A nanobody against a bacterial pseudouridine synthase

A histidine on a helix of this pseudouridine synthase, an RNA-modifying enzyme from Pseudomonadota, is surrounded by side chains from the starting nanobody. Nearby lie a second histidine, small and medium-sized nonpolar residues, and glutamates.

The target sequence is: MSSTSPSPAKAAKPVAIAQILFSQGFGTRRHCAALVEHGLVSVAGEVVEDPRQTFDTTGLVFEVEGQVWPYHEKALILLHKPAGYECSRKPSHHPSVFSLLPEPLRNRDIQPVGRLDEDTTGLLLLTDDGPLQHKLTSPKYHVPKLYQATCKAELDELQLRRLVEGVLLEERNPKLAEEPVRAVSAERLPDGRLQMALTEGRYHQAKRMVAAVGNRVLALHRQRIGALELPAELPCGGWIWLDDRQRDLAMSDPTSTPDSSSARSGGTPA

The starting binder, a nanobody of 113 residues, is: DVQLQASGGGSVQAGGSLRLSCVASQNVSLFYVLGWYRQVPGSQRERVALIIETRLIYAGSVEGRFTISRDNAKNSIYLQMNNLKPEDSAVYYCRATDKDSYWGQGTQVTVSS

A model of the two together, with the target as the first chain:
Amino acid sequence: MSSTSPSPAKAAKPVAIAQILFSQGFGTRRHCAALVEHGLVSVAGEVVEDPRQTFDTTGLVFEVEGQVWPYHEKALILLHKPAGYECSRKPSHHPSVFSLLPEPLRNRDIQPVGRLDEDTTGLLLLTDDGPLQHKLTSPKYHVPKLYQATCKAELDELQLRRLVEGVLLEERNPKLAEEPVRAVSAERLPDGRLQMALTEGRYHQAKRMVAAVGNRVLALHRQRIGALELPAELPCGGWIWLDDRQRDLAMSDPTSTPDSSSARSGGTPA
Amino acid sequence: DVQLQASGGGSVQAGGSLRLSCVASQNVSLFYVLGWYRQVPGSQRERVALIIETRLIYAGSVEGRFTISRDNAKNSIYLQMNNLKPEDSAVYYCRATDKDSYWGQGTQVTVSS
Repeated sequence: MSSTSPSPAKAAKPVAIAQILFSQGFGTRRHCAALVEHGLVSVAGEVVEDPRQTFDTTGLVFEVEGQVWPYHEKALILLHKPAGYECSRKPSHHPSVFSLLPEPLRNRDIQPVGRLDEDTTGLLLLTDDGPLQHKLTSPKYHVPKLYQATCKAELDELQLRRLVEGVLLEERNPKLAEEPVRAVSAERLPDGRLQMALTEGRYHQAKRMVAAVGNRVLALHRQRIGALELPAELPCGGWIWLDDRQRDLAMSDPTSTPDSSSARSGGTPA
Repeated sequence: DVQLQASGGGSVQAGGSLRLSCVASQNVSLFYVLGWYRQVPGSQRERVALIIETRLIYAGSVEGRFTISRDNAKNSIYLQMNNLKPEDSAVYYCRATDKDSYWGQGTQVTVSS
């Protein structure tokens, strides 16, 4: 094997543009073919009218009706979830978080990664990558999630200590009812809010833990998953694509290597 | 075999209006895409307006000025062209698509400055 410079072994296979559109959520195969045949799709500034014309999908950017779309084999997005939205495609009492997304993303089979309650705000990931979703939500992998809570009263030192030492929650399953849940960390922020890191995802866990120590959550916000922070510049209701570095940050322990010398990578997934 | 008959072209002063019609030999509800294209001699045919199912799509140069519609009962597709400009002068072709595309014979639109 004399491949000294290029890496030919895993070169992306070309994909027909109509299939690309279909995979990216632009509609049925029939609809995607029609978009192409009628001159609504461009690649590198050139209109493509043959739905069978193939493209390398590596780093591919295309336009549909003048709107630029990056190709993603697997979708991974970050939504700054507002209060008043449900993490369901079929909401019962409030609008769906999917109503905040453009139609192609709604049409992909993306799912929330660790749902947030209707009244909870903050960092919500959505993906169609099943293995990634499993890794981020399974307690086996201990991915920490950082919450910030406005409580009825500022938590005192005893309440903070109890959150870390462990509390028992009421559970229908007796084995769970005997097992304490522990915050990885719990502290007061300068503005008086509770900041608490959790690695489990029991039903309403953050709220129930605060109740168990004699306080009450009035507002809950998720600020971080793993080492991935909610971007300060992303307004409530806004969303962004995540790149591979940000994906890796979501799977990383925020207390790992303090400086990797590369600003683009904070850690390596396990 | 589907036939499309375009009509309604003509000469008009800038700022004027025309309505193009296209009558199909079959029910227009059978087609997934209905549309109007135009061509200036020496140039490629360009999309003007489409109906894809219920969605209306316009070229940026005609948006707000042109309106595409259909009348399934009359097997017809229309293009209402308002506030016409000299650069709108072209032969206009209707198109209907299911798995194959069918084209009208064209109708000339000429806009004088």

Numbering runs sequentially along each chain and follows no antibody scheme. The surrounded histidine is the target's His38, which shares a helical stretch with Arg30, His31, Ala34 and Leu35, while Leu40 and Glu65 lie in loops. All structures and binding changes here are computed predictions, and none is measured. Each variant is compared with the template, meaning the best design so far.

Could R95G boost binding to the target? The binder's Arg95, in CDR3, rests against the target's His38 and hydrogen-bonds to it. No, the substitution is predicted to reduce binding, and the starting design remains the template. The variant has no reliably modelled placement, so its contacts cannot be read. Glycine removes the side chain and frees the backbone, so it may cost both the contact and some support for the loop.

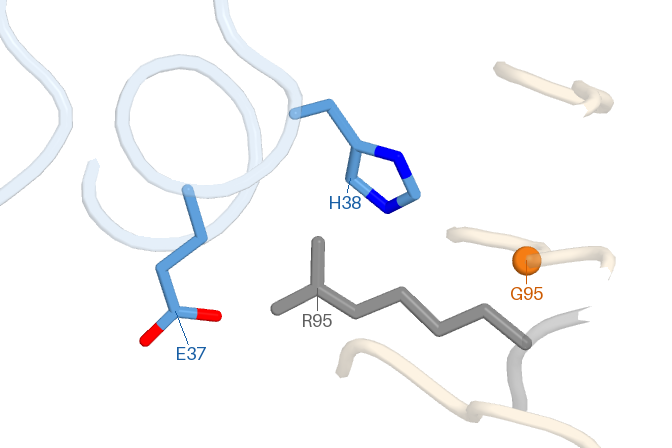
R95G near the target's Glu37 and His38, with the old side chain in gray, the new residue in orange and target residues in blue. Only one of the repeated predictions is pictured each time, with dashes for its possible hydrogen bonds; the description keeps to bonds found in a majority of the models.

What is the verdict on Y32F? The binder's Tyr32, in CDR1, lies against the target's Arg30, His31 and Ala34 and hydrogen-bonds to His31. It is favourable: predicted binding improves, and this variant becomes the template. Phe32 touches the same residues without the hydrogen bond, and the binder's Ile52 now reaches Ala34. The ring seems to be what matters, and shedding the hydroxyl may let the binder settle more closely against the helix.

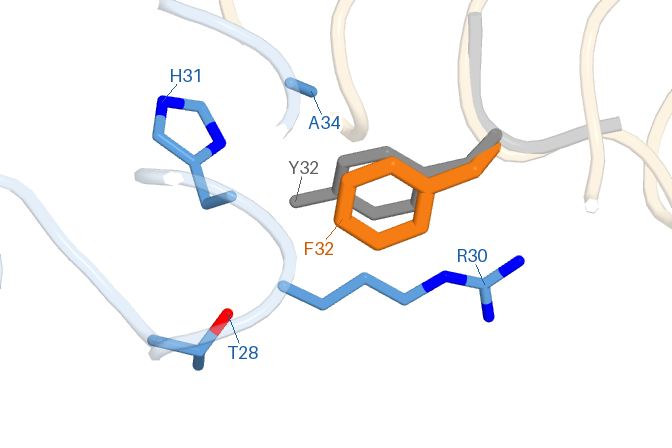
Y32F beside the target's Thr28, Arg30, His31 and Ala34.

Compared with the template, does the R55K variant bind better? The binder's Arg55, in CDR2, now leans on the target's His31 and forms salt bridges with Glu65 and Glu103. Yes, predicted binding improves, and Lys55 is carried forward with Phe32. Lysine keeps the His31 contact and the bridge to Glu65 but loses the one to Glu103. These contacts do not explain the gain, although either positive side chain suits such acidic neighbours.

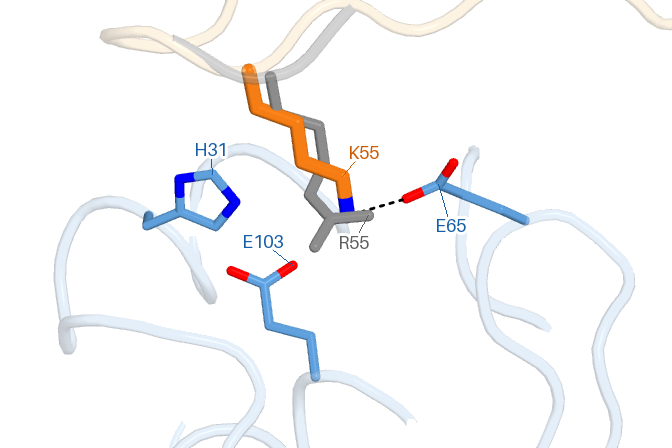
R55K with the target's His31, Glu65 and Glu103.

What happens to binding with I57Y? The binder's Ile57, also in CDR2, touches the target's Leu40 and Glu65. Binding is predicted to improve, and Tyr57 joins the template. The tyrosine keeps those contacts, extends to Leu35 and His31, and hydrogen-bonds to His31. The binder's Ile52 also gains Leu35, and the backbone of its Tyr58 bonds to Glu65. A long ring with a polar tip probably suits this spot because it can cover the leucines and still reach the histidine.

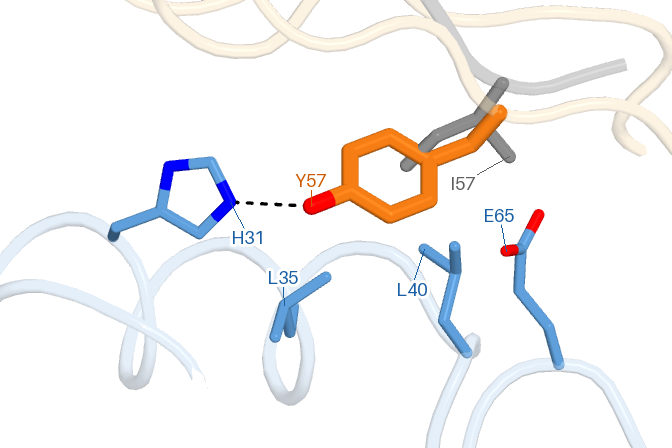
I57Y among the target's His31, Leu35, Leu40 and Glu65.

Could Y57E cost the binder some of its grip? The binder's Tyr57 spans the target's His31, Leu35, Leu40 and Glu65, with a hydrogen bond to His31. Yes, the predicted grip loosens greatly, and the tyrosine stays. The variant cannot be positioned with confidence. A likely reason is that glutamate gives up the ring's cover of the leucines while bringing a negative charge close to Glu65.

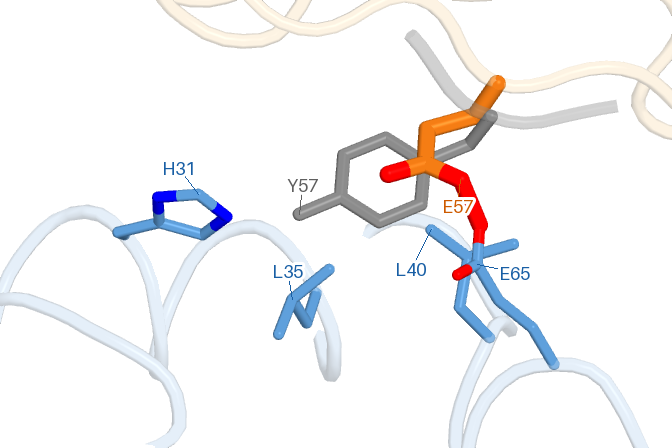
Y57E with the target's His31, Leu35, Leu40 and Glu65.

Is the effect of E53Y on affinity enhancing, neutral or detrimental? The binder's Glu53, in CDR2, hydrogen-bonds to the target's His31. The computed effect is detrimental, so the template is unchanged. Tyr53 only grazes His31, and the hydrogen bond is gone. A carboxylate is a good partner for a histidine's ring NH, and the tyrosine apparently finds no surface here to make up for losing it.

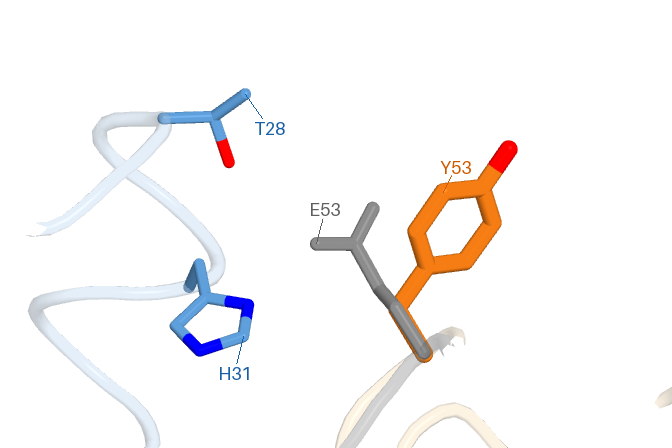
E53Y near the target's Thr28 and His31.

Could V33Y strengthen binding? The binder's Val33, in CDR1, sits against the target's His38. No, it is predicted to reduce binding by a large margin, and valine is kept. Tyr33 still touches His38, but the binder's Thr97, in CDR3, loses its own contact with that residue. The space around this histidine is shared, and a large ring probably crowds its neighbours.

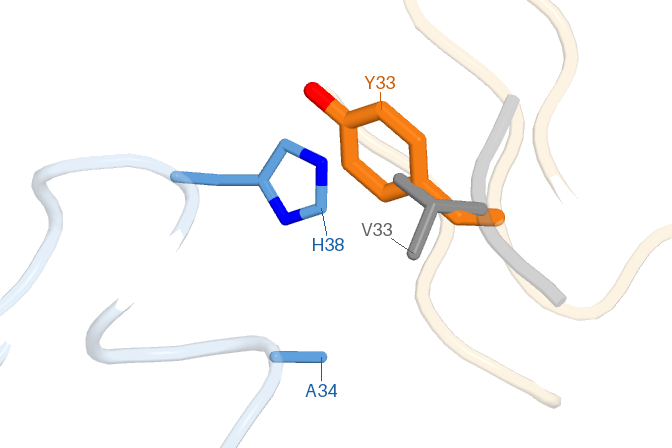
V33Y beside the target's Ala34 and His38.

What is the verdict on Y57D? The template's Tyr57 bonds to the target's His31 and lies across Leu35, Leu40 and Glu65. The substitution is strongly unfavourable, with much weaker predicted binding, and the variant is dropped. No trustworthy arrangement of the complex emerges. Aspartate has glutamate's charge with even less reach, so bare leucines and repulsion from Glu65 are again plausible causes.

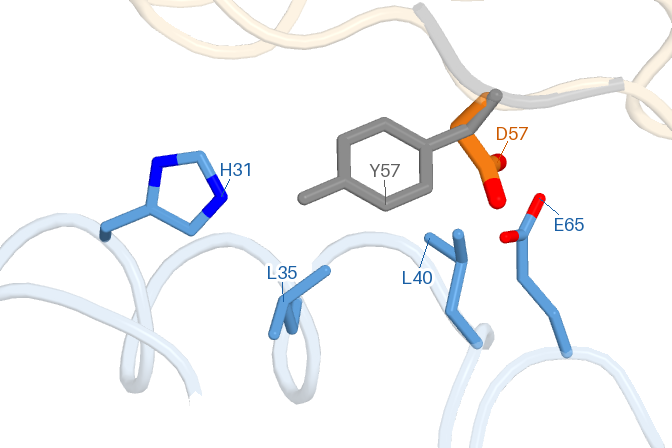
Y57D, laid onto the earlier design's pose, with the target's His31, Leu35, Leu40 and Glu65.

Does the I52T variant bind better than the template? The binder's Ile52, in CDR2, nestles against the target's His31, Ala34 and Leu35. No, predicted binding declines sharply, and isoleucine stays. How this variant would sit on the target is uncertain. Threonine is branched like isoleucine but smaller and polar, so it probably underfills the space and puts a hydroxyl against a largely nonpolar patch.

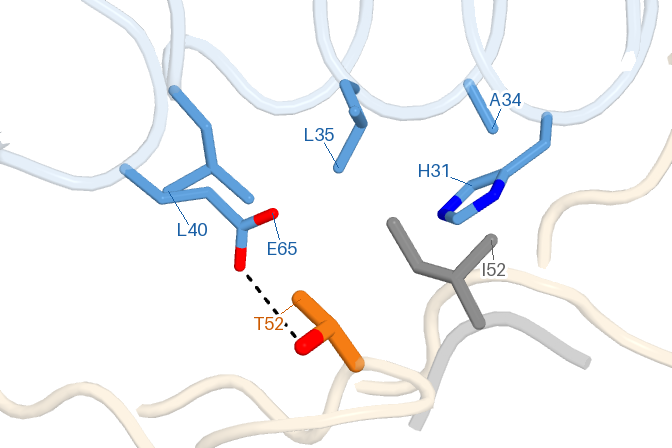
I52T with the target's His31, Ala34, Leu35, Leu40 and Glu65.

What does L50K do to binding? The binder's Leu50, in CDR2, is another side chain resting on the target's His38. Predicted binding gets much weaker, and the template stands. Lys50 keeps the contact and adds a hydrogen bond to His38, but the binder's framework Arg47 loses its bond to the His38 backbone. Placing a charge in a sheltered spot near that arginine may cost more than the new bond returns.

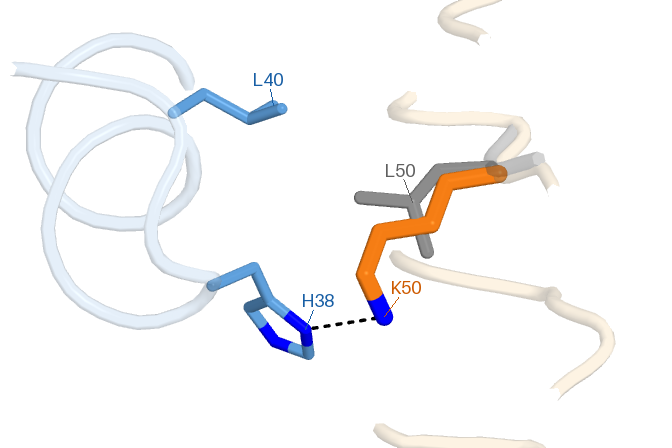
L50K near the target's His38 and Leu40.

Could I52F loosen the binder's grip? The template's Ile52 meets the target's helix at His31, Ala34 and Leu35. Yes, the modelled grip is far weaker, and the substitution is not kept. Phe52 retains those contacts and adds Leu40, while the binder's Tyr37 bonds to His38 and its Arg95 moves against that histidine. However, the binder's Arg47 loses both Leu40 and its bond to the target's Gly39 backbone, and Tyr57 switches its hydrogen bond from His31 to Glu65. The ring seems to displace well-seated neighbours. Together with the threonine result, this suggests that position 52 needs a nonpolar side chain of about isoleucine's size.

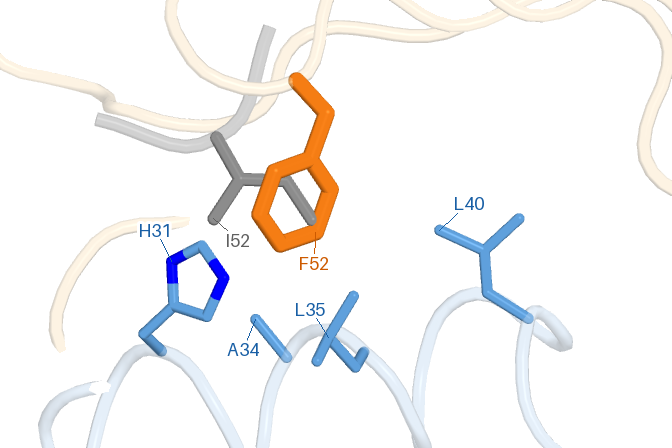
I52F against the target's His31, Ala34, Leu35 and Leu40.

How should the effect of Y58R on affinity be classified? The binder's Tyr58, in CDR2, hydrogen-bonds to the target's Glu65 through its backbone. The predicted effect is neutral, and the template keeps tyrosine. Arg58 makes only faint contact with Glu65 and forms no salt bridge. Neither side chain appears to contribute much, and an opposite charge nearby is evidently no guarantee of a gain.

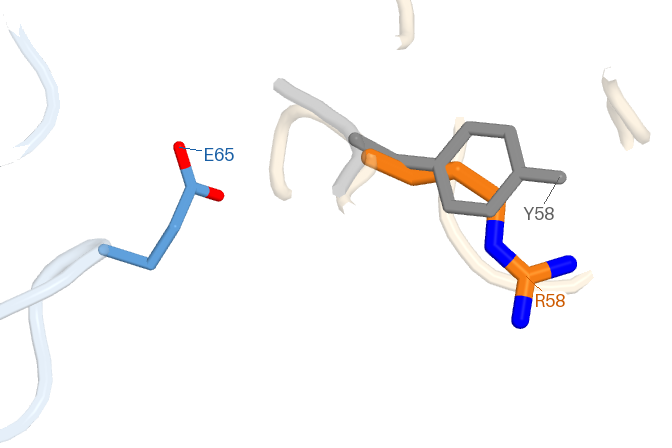
Y58R beside the target's Glu65.

Could Y57N boost binding? The binder's Tyr57 reaches from the target's Leu40 and Glu65 to Leu35 and its hydrogen-bond partner His31. No, computed binding falls a long way, and Tyr57 is retained. Asn57 touches Leu40 and bonds to Glu65 but misses His31 and Leu35. In the binder, Arg95 gains contact with His38, while Arg47 loses its bonds to the backbone of His38 and Gly39, and Ile52 loses Ala34. Since asparagine is uncharged, repulsion is unlikely to be the whole story for the acidic variants. All three polar replacements lack the nonpolar bulk that isoleucine offers and tyrosine extends.

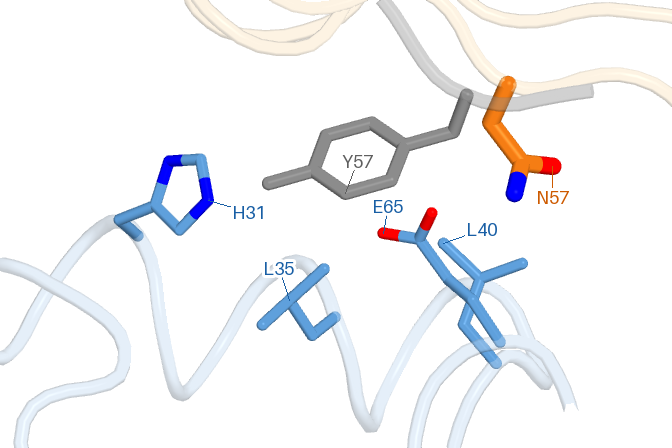
Y57N with the target's His31, Leu35, Leu40 and Glu65.

What is the verdict on R95H? In the present template, the binder's Arg95 only brushes the target's His38. The substitution is neutral: predicted binding is about unchanged, and arginine stays. His95 makes similarly slight contact, and the binder's Thr97 loses touch with His38. Arginine itself seems dispensable at this stage. The earlier loss with glycine may reflect a need for some side chain here, or the closer contact Arg95 had in the starting design.

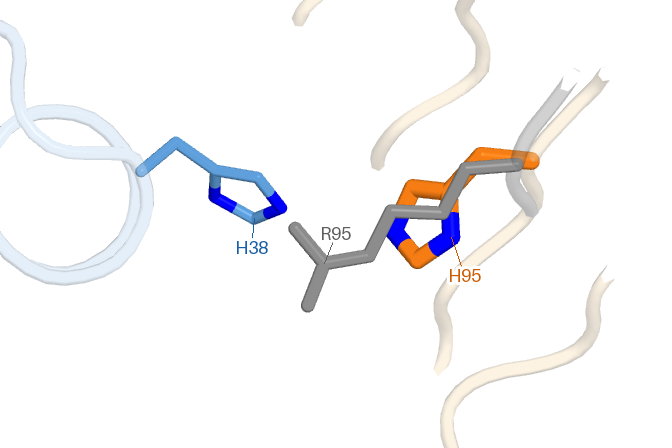
R95H near the target's His38.

The best design overall is Y32F+R55K+I57Y. It is predicted to bind far better than the start, with moderate confidence in the modelled interface. In this complex, the binder's Lys55 pairs with the target's Glu103 instead of Glu65, so its exact partner is uncertain.

Its sequence is: DVQLQASGGGSVQAGGSLRLSCVASQNVSLFFVLGWYRQVPGSQRERVALIIETKLYYAGSVEGRFTISRDNAKNSIYLQMNNLKPEDSAVYYCRATDKDSYWGQGTQVTVSS

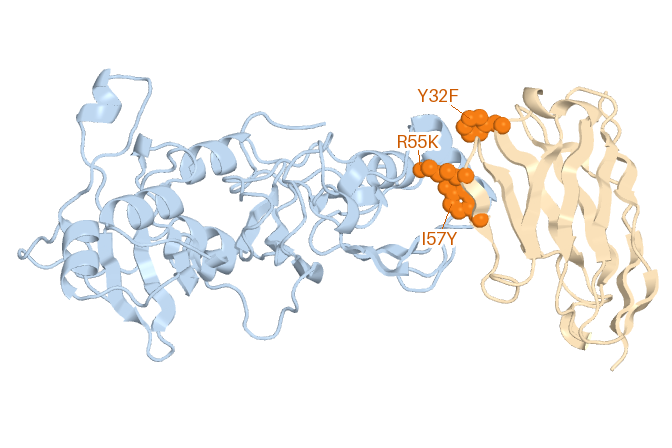
The whole final complex, with the target in pale blue, the binder in pale orange and the side chains changed by Y32F+R55K+I57Y as orange spheres.

The predictions favor a binder that covers the target's helix from Arg30 to His38, and the adjoining Leu40, with closely fitted, mostly nonpolar side chains. On the binder, that means phenylalanine at 32, isoleucine at 52, and tyrosine at 57 to span the leucines and bond to His31. Around the target's His38, they favor the modest bulk of Val33 and Leu50, with Arg47 left free to reach the target's backbone. The preferred polar partners are Glu53 for His31 and Lys55 for the nearby glutamates. Position 58 tolerates arginine and position 95 histidine.

The predictions disfavor large rings at 33, 52 and 53, threonine at 52, lysine at 50, acidic or small polar residues at 57, and glycine at 95. On this surface, an added contact is not expected to help if it unseats the residues around it.